Q: What surface does this nanobody cover on its target, a bacterial DUF2281 domain-containing protein?

The target sequence is: MTNFHHGKITLEVPDELSEQLLRIGDRLPDLLALSLQQPLLPTKIYHDILDFLTSKPTPEQIIAFRPTAQMQERLNTLLIKSETGELTGTEKQELDEYERIEHLIIMLKAGSLPYLER

The starting binder, numbered sequentially along the chain, is: QVQLVETGGGLVQPGGSLRLSCTASGFTFRNYPMNWVRQAPGKGLEWLSGIIRHTGYSSYADSVKGRFTISRDNAKNTLYLQMNSLQPDDTAVYFCARAEQPLDGFNVNDLDYWGQGTQVTVSS

Computed backbone of the complex, before any changes:
């Protein structure tokens, strides 16, 4: 939501979408606010992890699974901003999603660990 | 210099408890997943537990699940391992280790800095 007065925007949309938006009605501003608060990058990471798992990976592929270097660099940037107090509200939400992704990565690698014991 | 120093090892009777501590310095501790790994005499490295950058998300090897609890205190730059119901086959050198990247960890191949280790001996 805005933290100011009411704003108005006008969009041209396909008829099918227009019908869906009319059914949502008064809930639309709230749904838009929620959408804008959710970063898309962590959602893509979830899909990438699920796609990997459904590919029936070998134990060697599971051990080698890593987030991309770009994902690691982005998280490092967010962590630095958190330390310096420069994190925006959207970036705080993005960092919170990385926490959930960290948990998924833990569970993925821990589920394959019996053959890693030496 | 990145340093990890384990303490709290020692001799304990079967069924006993120990709490290991790992004090970190030379890096921003709260930004790194942390792990416990052990090496029993004549055996390879066994990953035991890992914890993400914050408290609340942790994972355990089946061999220690339910008996060991990992935790961290980011204000004190300290990682802990509470070990209960110790058995003779828990006898090992226990290492604290840091994940190389914020999204890495939870297996020995992802760990870049290790402590010197602390000996735990469970005598029957």
């Amino acid at each position: 939501m805005t933290n100011f007065h009411h704003g108005k925007i006008t969009l041209e949309v396909p008829d099918e979408l227009s019908e869906q938006l009319l059914r949502i009605g008064d809930r639309l501003p709230d749904l838009l606010a929620l959408s804008l608060q959710q970063p898309l990058l962590p959602t893509k990471i979830y899909h990438d992890i699920l796609d990997f798992l459904t590919s029936k990976p070998t134990p060697e592929q599971i051990i080698a699974f890593r987030p991309t270097a770009q994902m690691q660099e982005r998280l490092n940037t967010l962590l630095i901003k958190s330390e310096t107090g420069e994190l925006t509200g959207t970036e705080k939400q993005e960092l919170d999603e990385y926490e959930r992704i960290e948990h998924l990565i833990i569970m993925l690698k821990a589920g394959s660990l019996p053959y890693l014991e030496r | 210099q990145v340093q990890l120093v384990e303490t709290g090892g020692g001799l304990v009777q079967p069924g006993g408890s120990l709490r290991l501590s790992c004090t970190a310095s030379g890096f921003t501790f709260r930004n790194y997943p942390m792990n416990w790994v052990r090496q029993a005499p004549g055996k390879g490295l066994e990953w035991l537990s890992g914890i993400i950058r914050h408290t609340g998300y942790s994972s355990y090897a089946d061999s220690v699940k339910g008996r060991f609890t990992i935790s961290r205190d980011n204000a004190k730059n300290t990682l802990y391992l509470q070990m209960n119901s110790l058995q003779p086959d828990d006898t090992a050198v226990y290492f604290c280790a840091r994940a190389e990247q914020p999204l890495d960890g939870f297996n020995v191949n992802d760990l870049d800095y290790w402590g010197q280790g602390t000996q735990v001996t469970v005598s029957s």

A: It covers a mostly helical face, where the target's hydrophobic L75, L79 and I106 lie among acidic E83, E99 and E102 and basic R66 and K109. All structures and binding outcomes here are computed, not measured.

Q: Would you expect N109D, in CDR3, to loosen the binder's hold?

A: No, the predicted hold is about the same. N109 only grazes the target's I63 and R66, and aspartate finds no lasting partner. The binder's D104 also loses its salt bridge to R66, at no evident cost. The starting design remains the incumbent, the best so far and the basis for the next mutant.

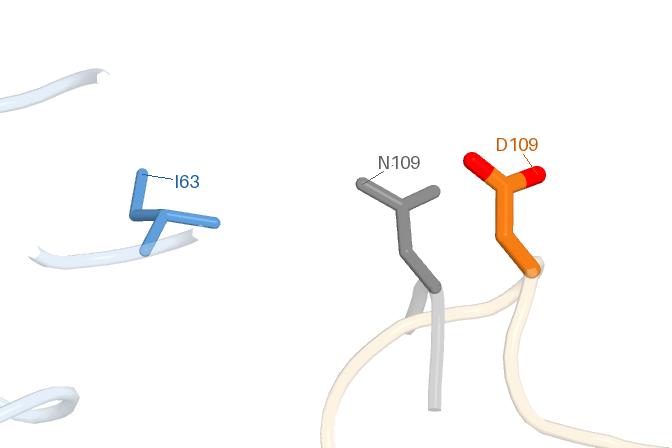
N109D near target I63, with the old side chain gray, the new one orange and target residues blue. Here and below, any dashes link polar atoms that lie close in one sampled model; the description keeps to bonds found in a majority of the models.

Q: What verdict would you give P102I, also in CDR3?

A: Unfavourable; predicted binding goes down. The proline rests against the target's L75, N76 and L79, and its ring may help shape the loop. The mutant cannot be placed reliably on the target, so that explanation is an inference.

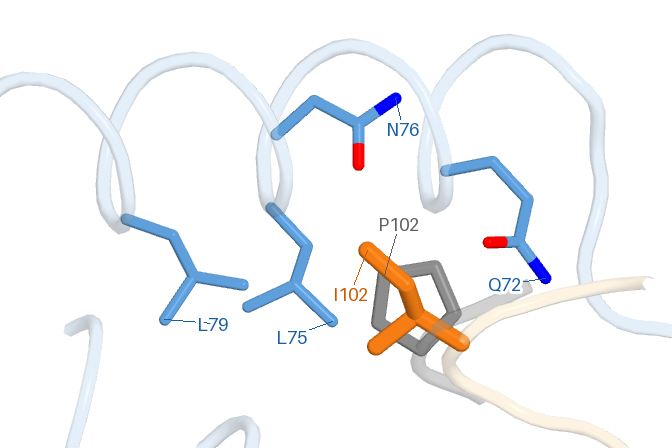
P102I with target Q72, L75, N76 and L79.

Q: Does binding survive I52H, in CDR2, intact?

A: No, it is predicted to weaken. Isoleucine lies against the target's E102 and I106. A flat, polar histidine may fit that space poorly, though there is no dependable model of its contacts.

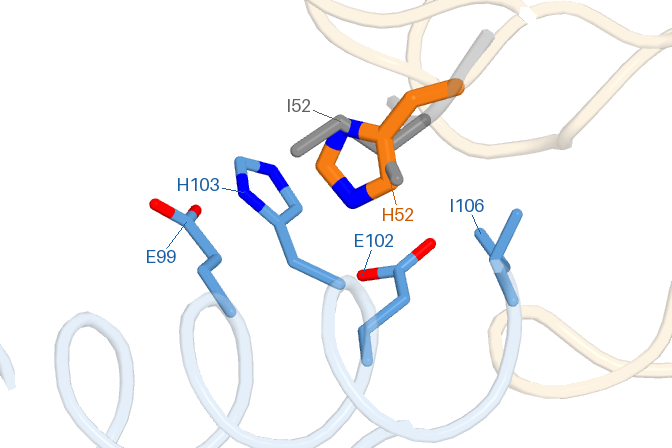
I52H with target E99, E102, H103 and I106.

Q: Is binding enhanced by R53K, next door?

A: No, it is diminished in the prediction. R53 touches the target's L79 and forms a salt bridge with its E102. Lysine keeps the charge but leaves the binding arrangement uncertain, suggesting that arginine's reach or broad hydrogen-bonding tip matters too.

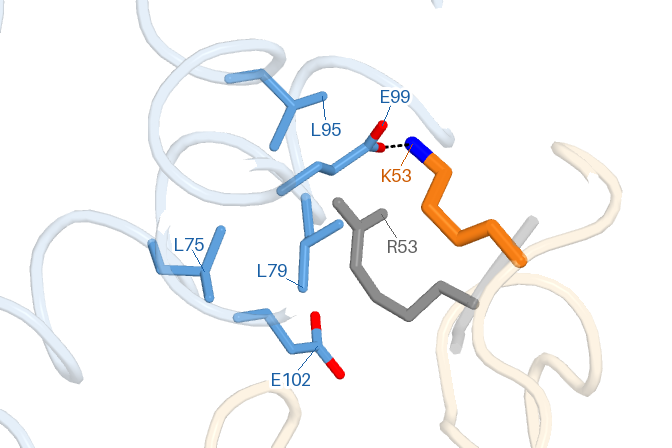
R53K with target L75, L79, L95, E99 and E102.

Q: Would you expect L103F, in CDR3, to loosen the hold?

A: No, the modelled hold tightens, and this mutant becomes the incumbent. Leucine contacts the target's P67, M71, Q72, L75, Y98 and E102. Phenylalanine settles against F65, P67, E102 and I105, with backbone hydrogen bonds to E102 and K109.

The binder shifts as well: its I52 trades target I106 for E99 and H103, its R30 reaches the E83 backbone, and its Q101 leaves Q72 and N76. The ring probably suits this largely hydrophobic patch, but the repositioning may contribute.

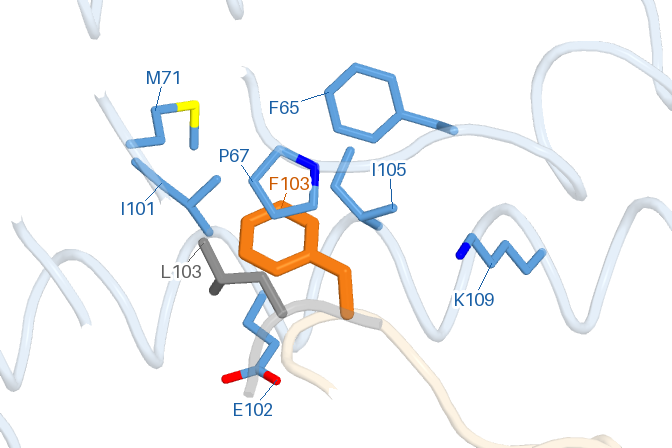
L103F with target F65, P67, M71, I101, E102, I105 and K109.

Q: What is your verdict on S59E, in CDR2?

A: Unfavourable; computed binding falls. Glutamate keeps serine's hydrogen bond to target H103 and adds contact with M107. However, binder T55 loses contacts with target D96 and E99, and binder R30 lets go of E83. Those losses may outweigh the local gain.

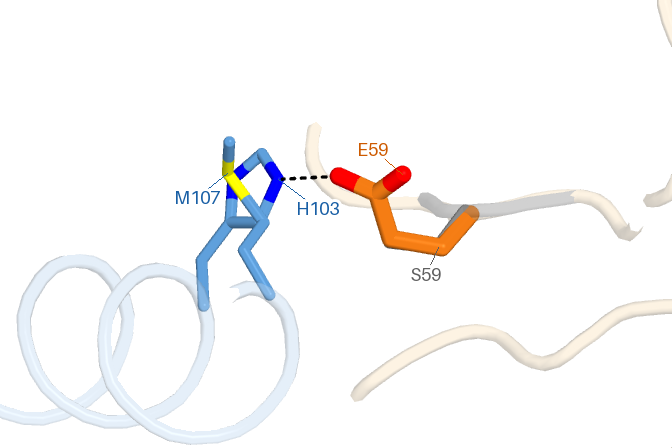
S59E with target H103 and M107.

Q: Does binding come through R53W intact?

A: No, it is predicted to weaken greatly. In the incumbent, R53 forms salt bridges with the target's E99 and E102. Tryptophan yields no trustworthy placement, plausibly because a bulky, neutral ring cannot pair with those acids as arginine does.

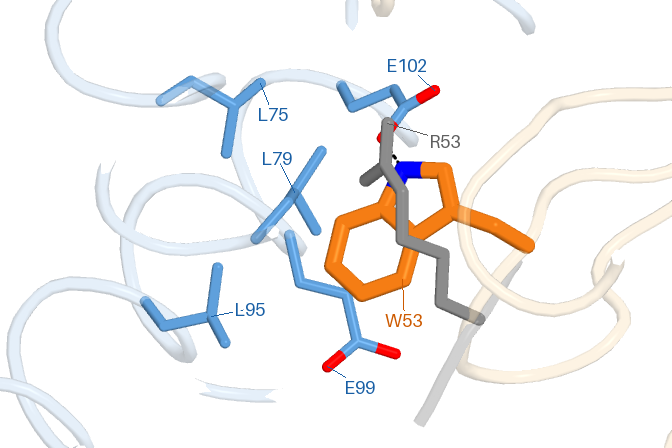
R53W with target L75, L79, L95, E99 and E102.

Q: Does N31T, in CDR1, enhance binding?

A: No, predicted binding is essentially unaltered. Threonine leans on target L79 just as asparagine does. The binder's H54 and T55 lose backbone hydrogen bonds to target E99, and T55 leaves D96, without an apparent penalty. The edit is not kept.

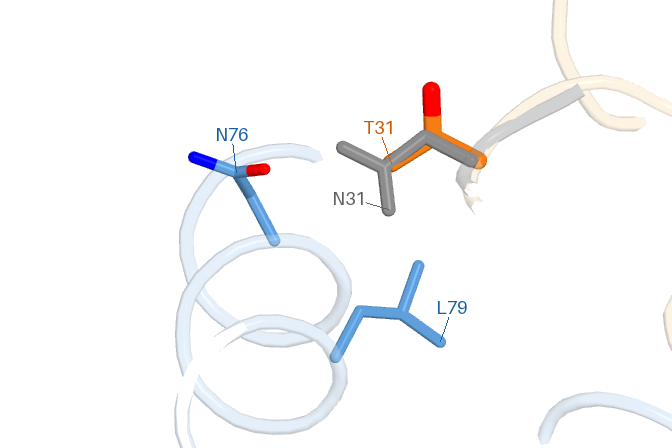
N31T with target N76 and L79, the old binder laid onto the new pose.

Q: Would you expect Y57E, in CDR2, to loosen the hold?

A: Yes, it loosens in the prediction. Tyrosine lies across the target's E99, R100 and H103. A negative charge beside E99 may be repelled, but the mutant's position is too uncertain to confirm this.

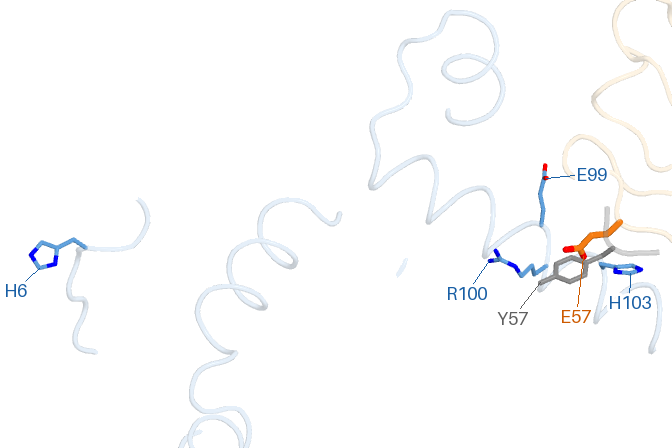
Y57E with target H6, E99, R100 and H103.

Q: How would you judge P33D, in CDR1?

A: Favourable; predicted binding goes up, and P33D joins L103F in the incumbent. Proline only brushes target E102, and aspartate puts a like charge near it, so the local contact does not explain the gain.

Changes elsewhere may matter. The binder's W47, F103 and F106 gain contact with target A110, L75 and I63 respectively, although F103 leaves F65, F106 leaves I106, and R30 loses its bond to E83.

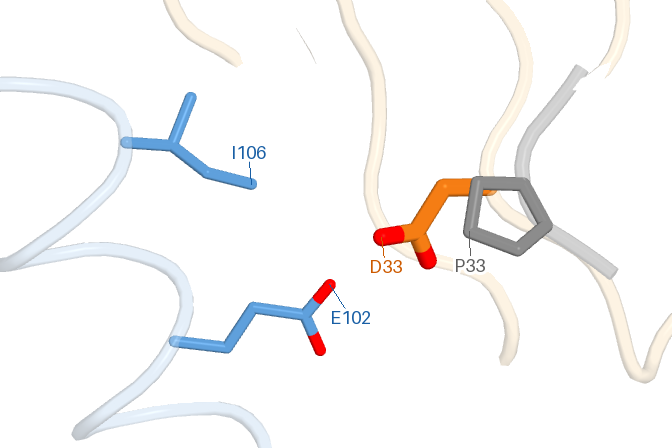
P33D with target E102 and I106.

Q: Does binding survive R53I intact?

A: No, computed binding weakens. Arginine's salt bridges to target E99 and E102 disappear, and isoleucine merely skims those residues and L79. Binder R30 and H54 also lose hydrogen bonds to target S82. Together with lysine and tryptophan, this suggests that the site needs both arginine's charge and its shape.

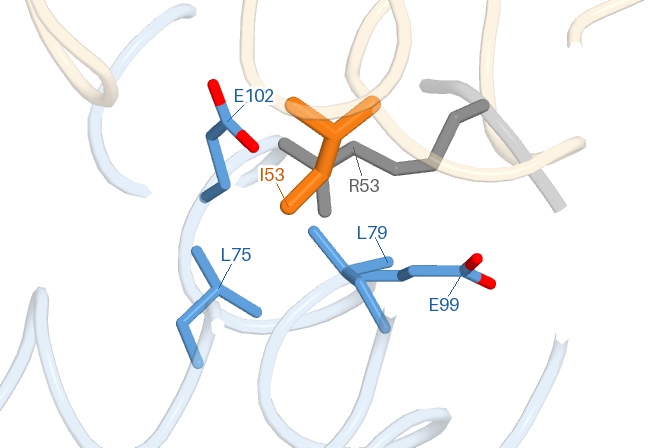
R53I with target L75, L79, E99 and E102.

Q: Is binding enhanced by F106A, in CDR3?

A: Yes, the predicted enhancement is large, and the incumbent takes on F106A. Phenylalanine contacts the target's I63, K109 and L113, whereas alanine tucks against K109 and A110. Binder N107 now meets I63, F103 regains target F65, and R30 recovers its bond to the E83 backbone. Removing the ring may let the surrounding loop seat better.

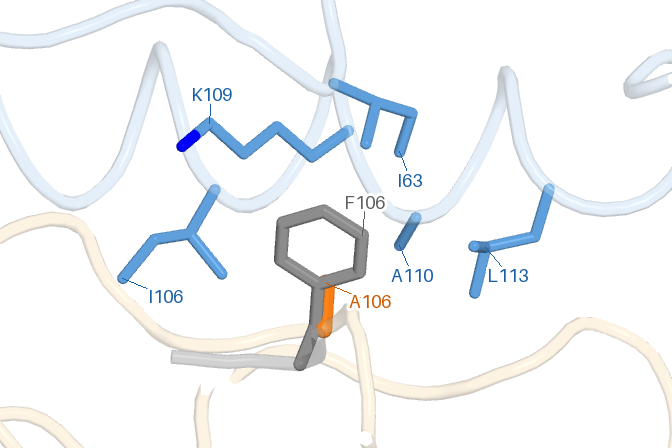
F106A with target I63, I106, K109, A110 and L113.

Q: Would you expect S59Q to loosen the hold?

A: No, the modelled hold is about the same. Glutamine preserves the hydrogen bond to target H103 and adds packing against H103, I106 and M107, while binder S58 loses its backbone bond to H103. Gain and loss may cancel, and serine stays.

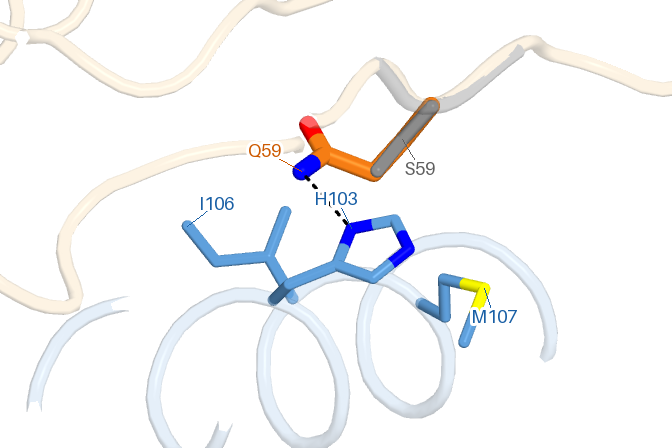
S59Q with target H103, I106 and M107.

Q: What verdict would you give N31T on the present incumbent?

A: Neutral; predicted binding is flat again. Here asparagine hydrogen-bonds to the backbone of target L79, while threonine rests against E83 instead. Either small polar residue seems acceptable, and the incumbent keeps N31.

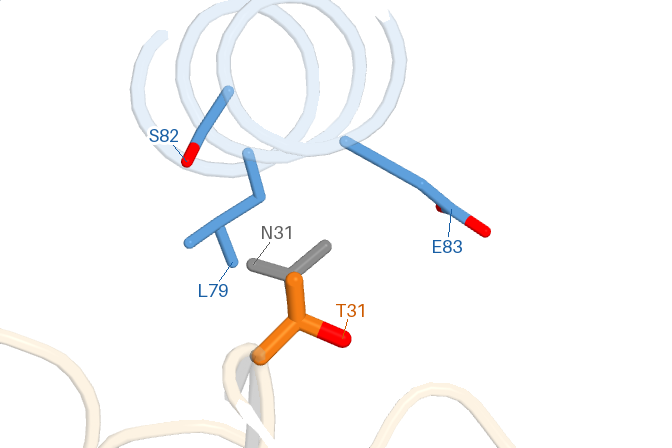
N31T with target L79, S82 and E83.

Q: Does binding stay intact with F103N?

A: No, it drops steeply in the prediction. The incumbent's ring nestles among the target's F65, P67, M71, L75, I101, E102 and I105. Asparagine retains the backbone hydrogen bonds to E102 and K109 but loses F65, M71, L75 and I101. The binder also gives up hydrogen bonds from R30 and H54 to target E83 and S82. The backbone bonds apparently cannot make up for lost hydrophobic filling.

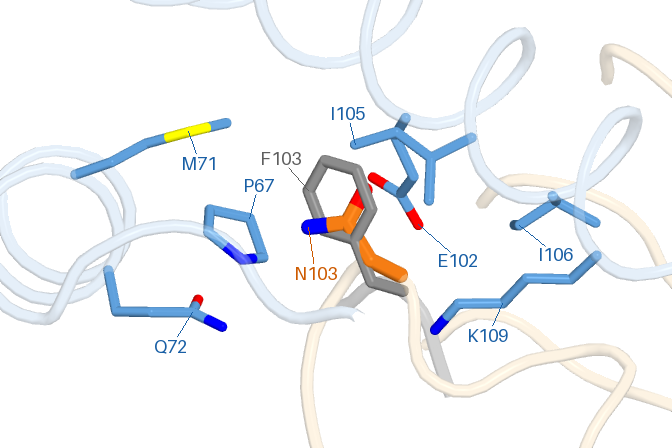
F103N with target P67, M71, Q72, E102, I105, I106 and K109.

Q: Is binding enhanced by F103Y?

A: No, it is expected to be essentially unaltered. Tyrosine keeps the backbone bonds and most of the packing, giving up target M71 and L75 while adding hydrogen bonds to the backbone of Y98 and E102. The shared aromatic ring seems to be what counts. Phenylalanine stays.

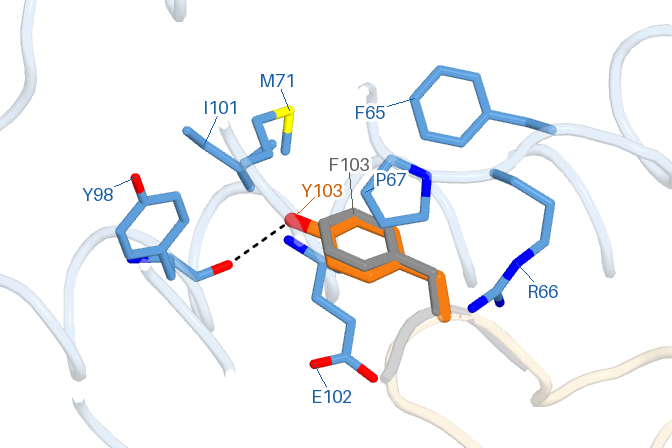
F103Y with target F65, R66, P67, M71, Y98, I101 and E102.

Q: Would you expect S59F to loosen the hold?

A: Yes, the computed hold loosens. Phenylalanine reaches target I106 but cannot make serine's hydrogen bond to H103. Binder T55 and Y57 also lose packing against target D96 and E99 respectively. The H103 bond probably helps, though the glutamate mutant suggests that keeping it is not sufficient.

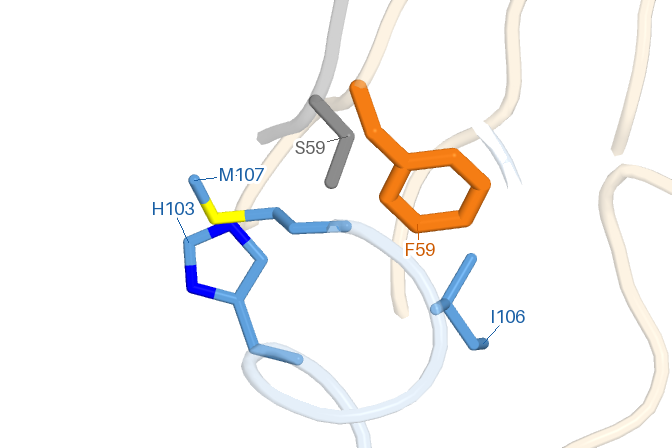
S59F with target H103, I106 and M107.

Q: What is your verdict on Y57S?

A: Neutral; predicted binding holds level, and the incumbent keeps tyrosine. Serine still touches target H103 but not E99 or R100, and binder T55 loses a hydrogen bond to E99. Since the ring appears dispensable, the penalty for Y57E more likely comes from its charge.

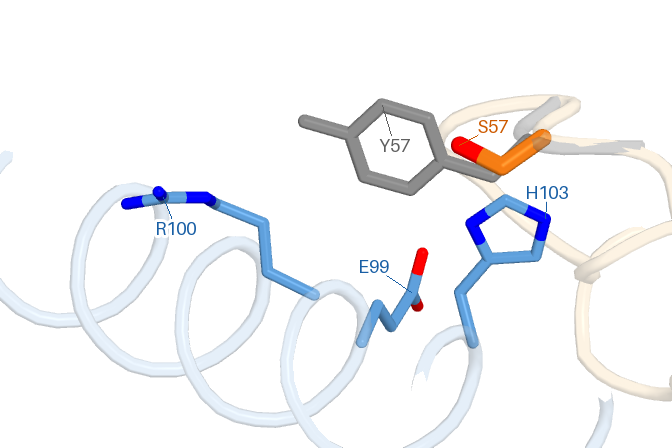
Y57S with target E99, R100 and H103.

Q: Which design comes out best overall?

A: The one carrying P33D, L103F and F106A. It is predicted to bind far better than the start, and its interface is modelled with confidence.

Its sequence is: QVQLVETGGGLVQPGGSLRLSCTASGFTFRNYDMNWVRQAPGKGLEWLSGIIRHTGYSSYADSVKGRFTISRDNAKNTLYLQMNSLQPDDTAVYFCARAEQPFDGANVNDLDYWGQGTQVTVSS

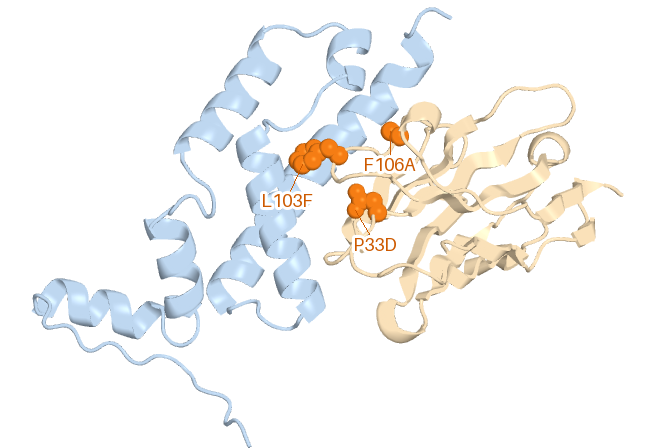
The whole final complex, with the target pale blue, the binder pale orange and the side chains of P33D, L103F and F106A as orange spheres.

Q: What does this target want from a binder?

A: In CDR3, the predictions favour an aromatic residue at binder position 103, phenylalanine or tyrosine, against the target's F65, P67, I101 and I105. They prefer a small alanine to phenylalanine at 106, beside target K109 and A110, and proline to isoleucine at 102. The binder's D104 and D110 pair with target R66 in the final model, though no edit tests them directly.

In CDR2, they favour arginine at 53 facing target E102, isoleucine over histidine at 52, and a neutral hydrogen-bonding residue, serine or glutamine, at 59 beside target H103. In CDR1, aspartate is preferred to proline at 33, for reasons the contacts leave unclear. Position 31 accepts asparagine or threonine, and 57 accepts tyrosine or serine.

The predictions argue against replacing R53, putting glutamate at 57 or 59, putting phenylalanine at 59, or exchanging the ring at 103 for a small polar side chain.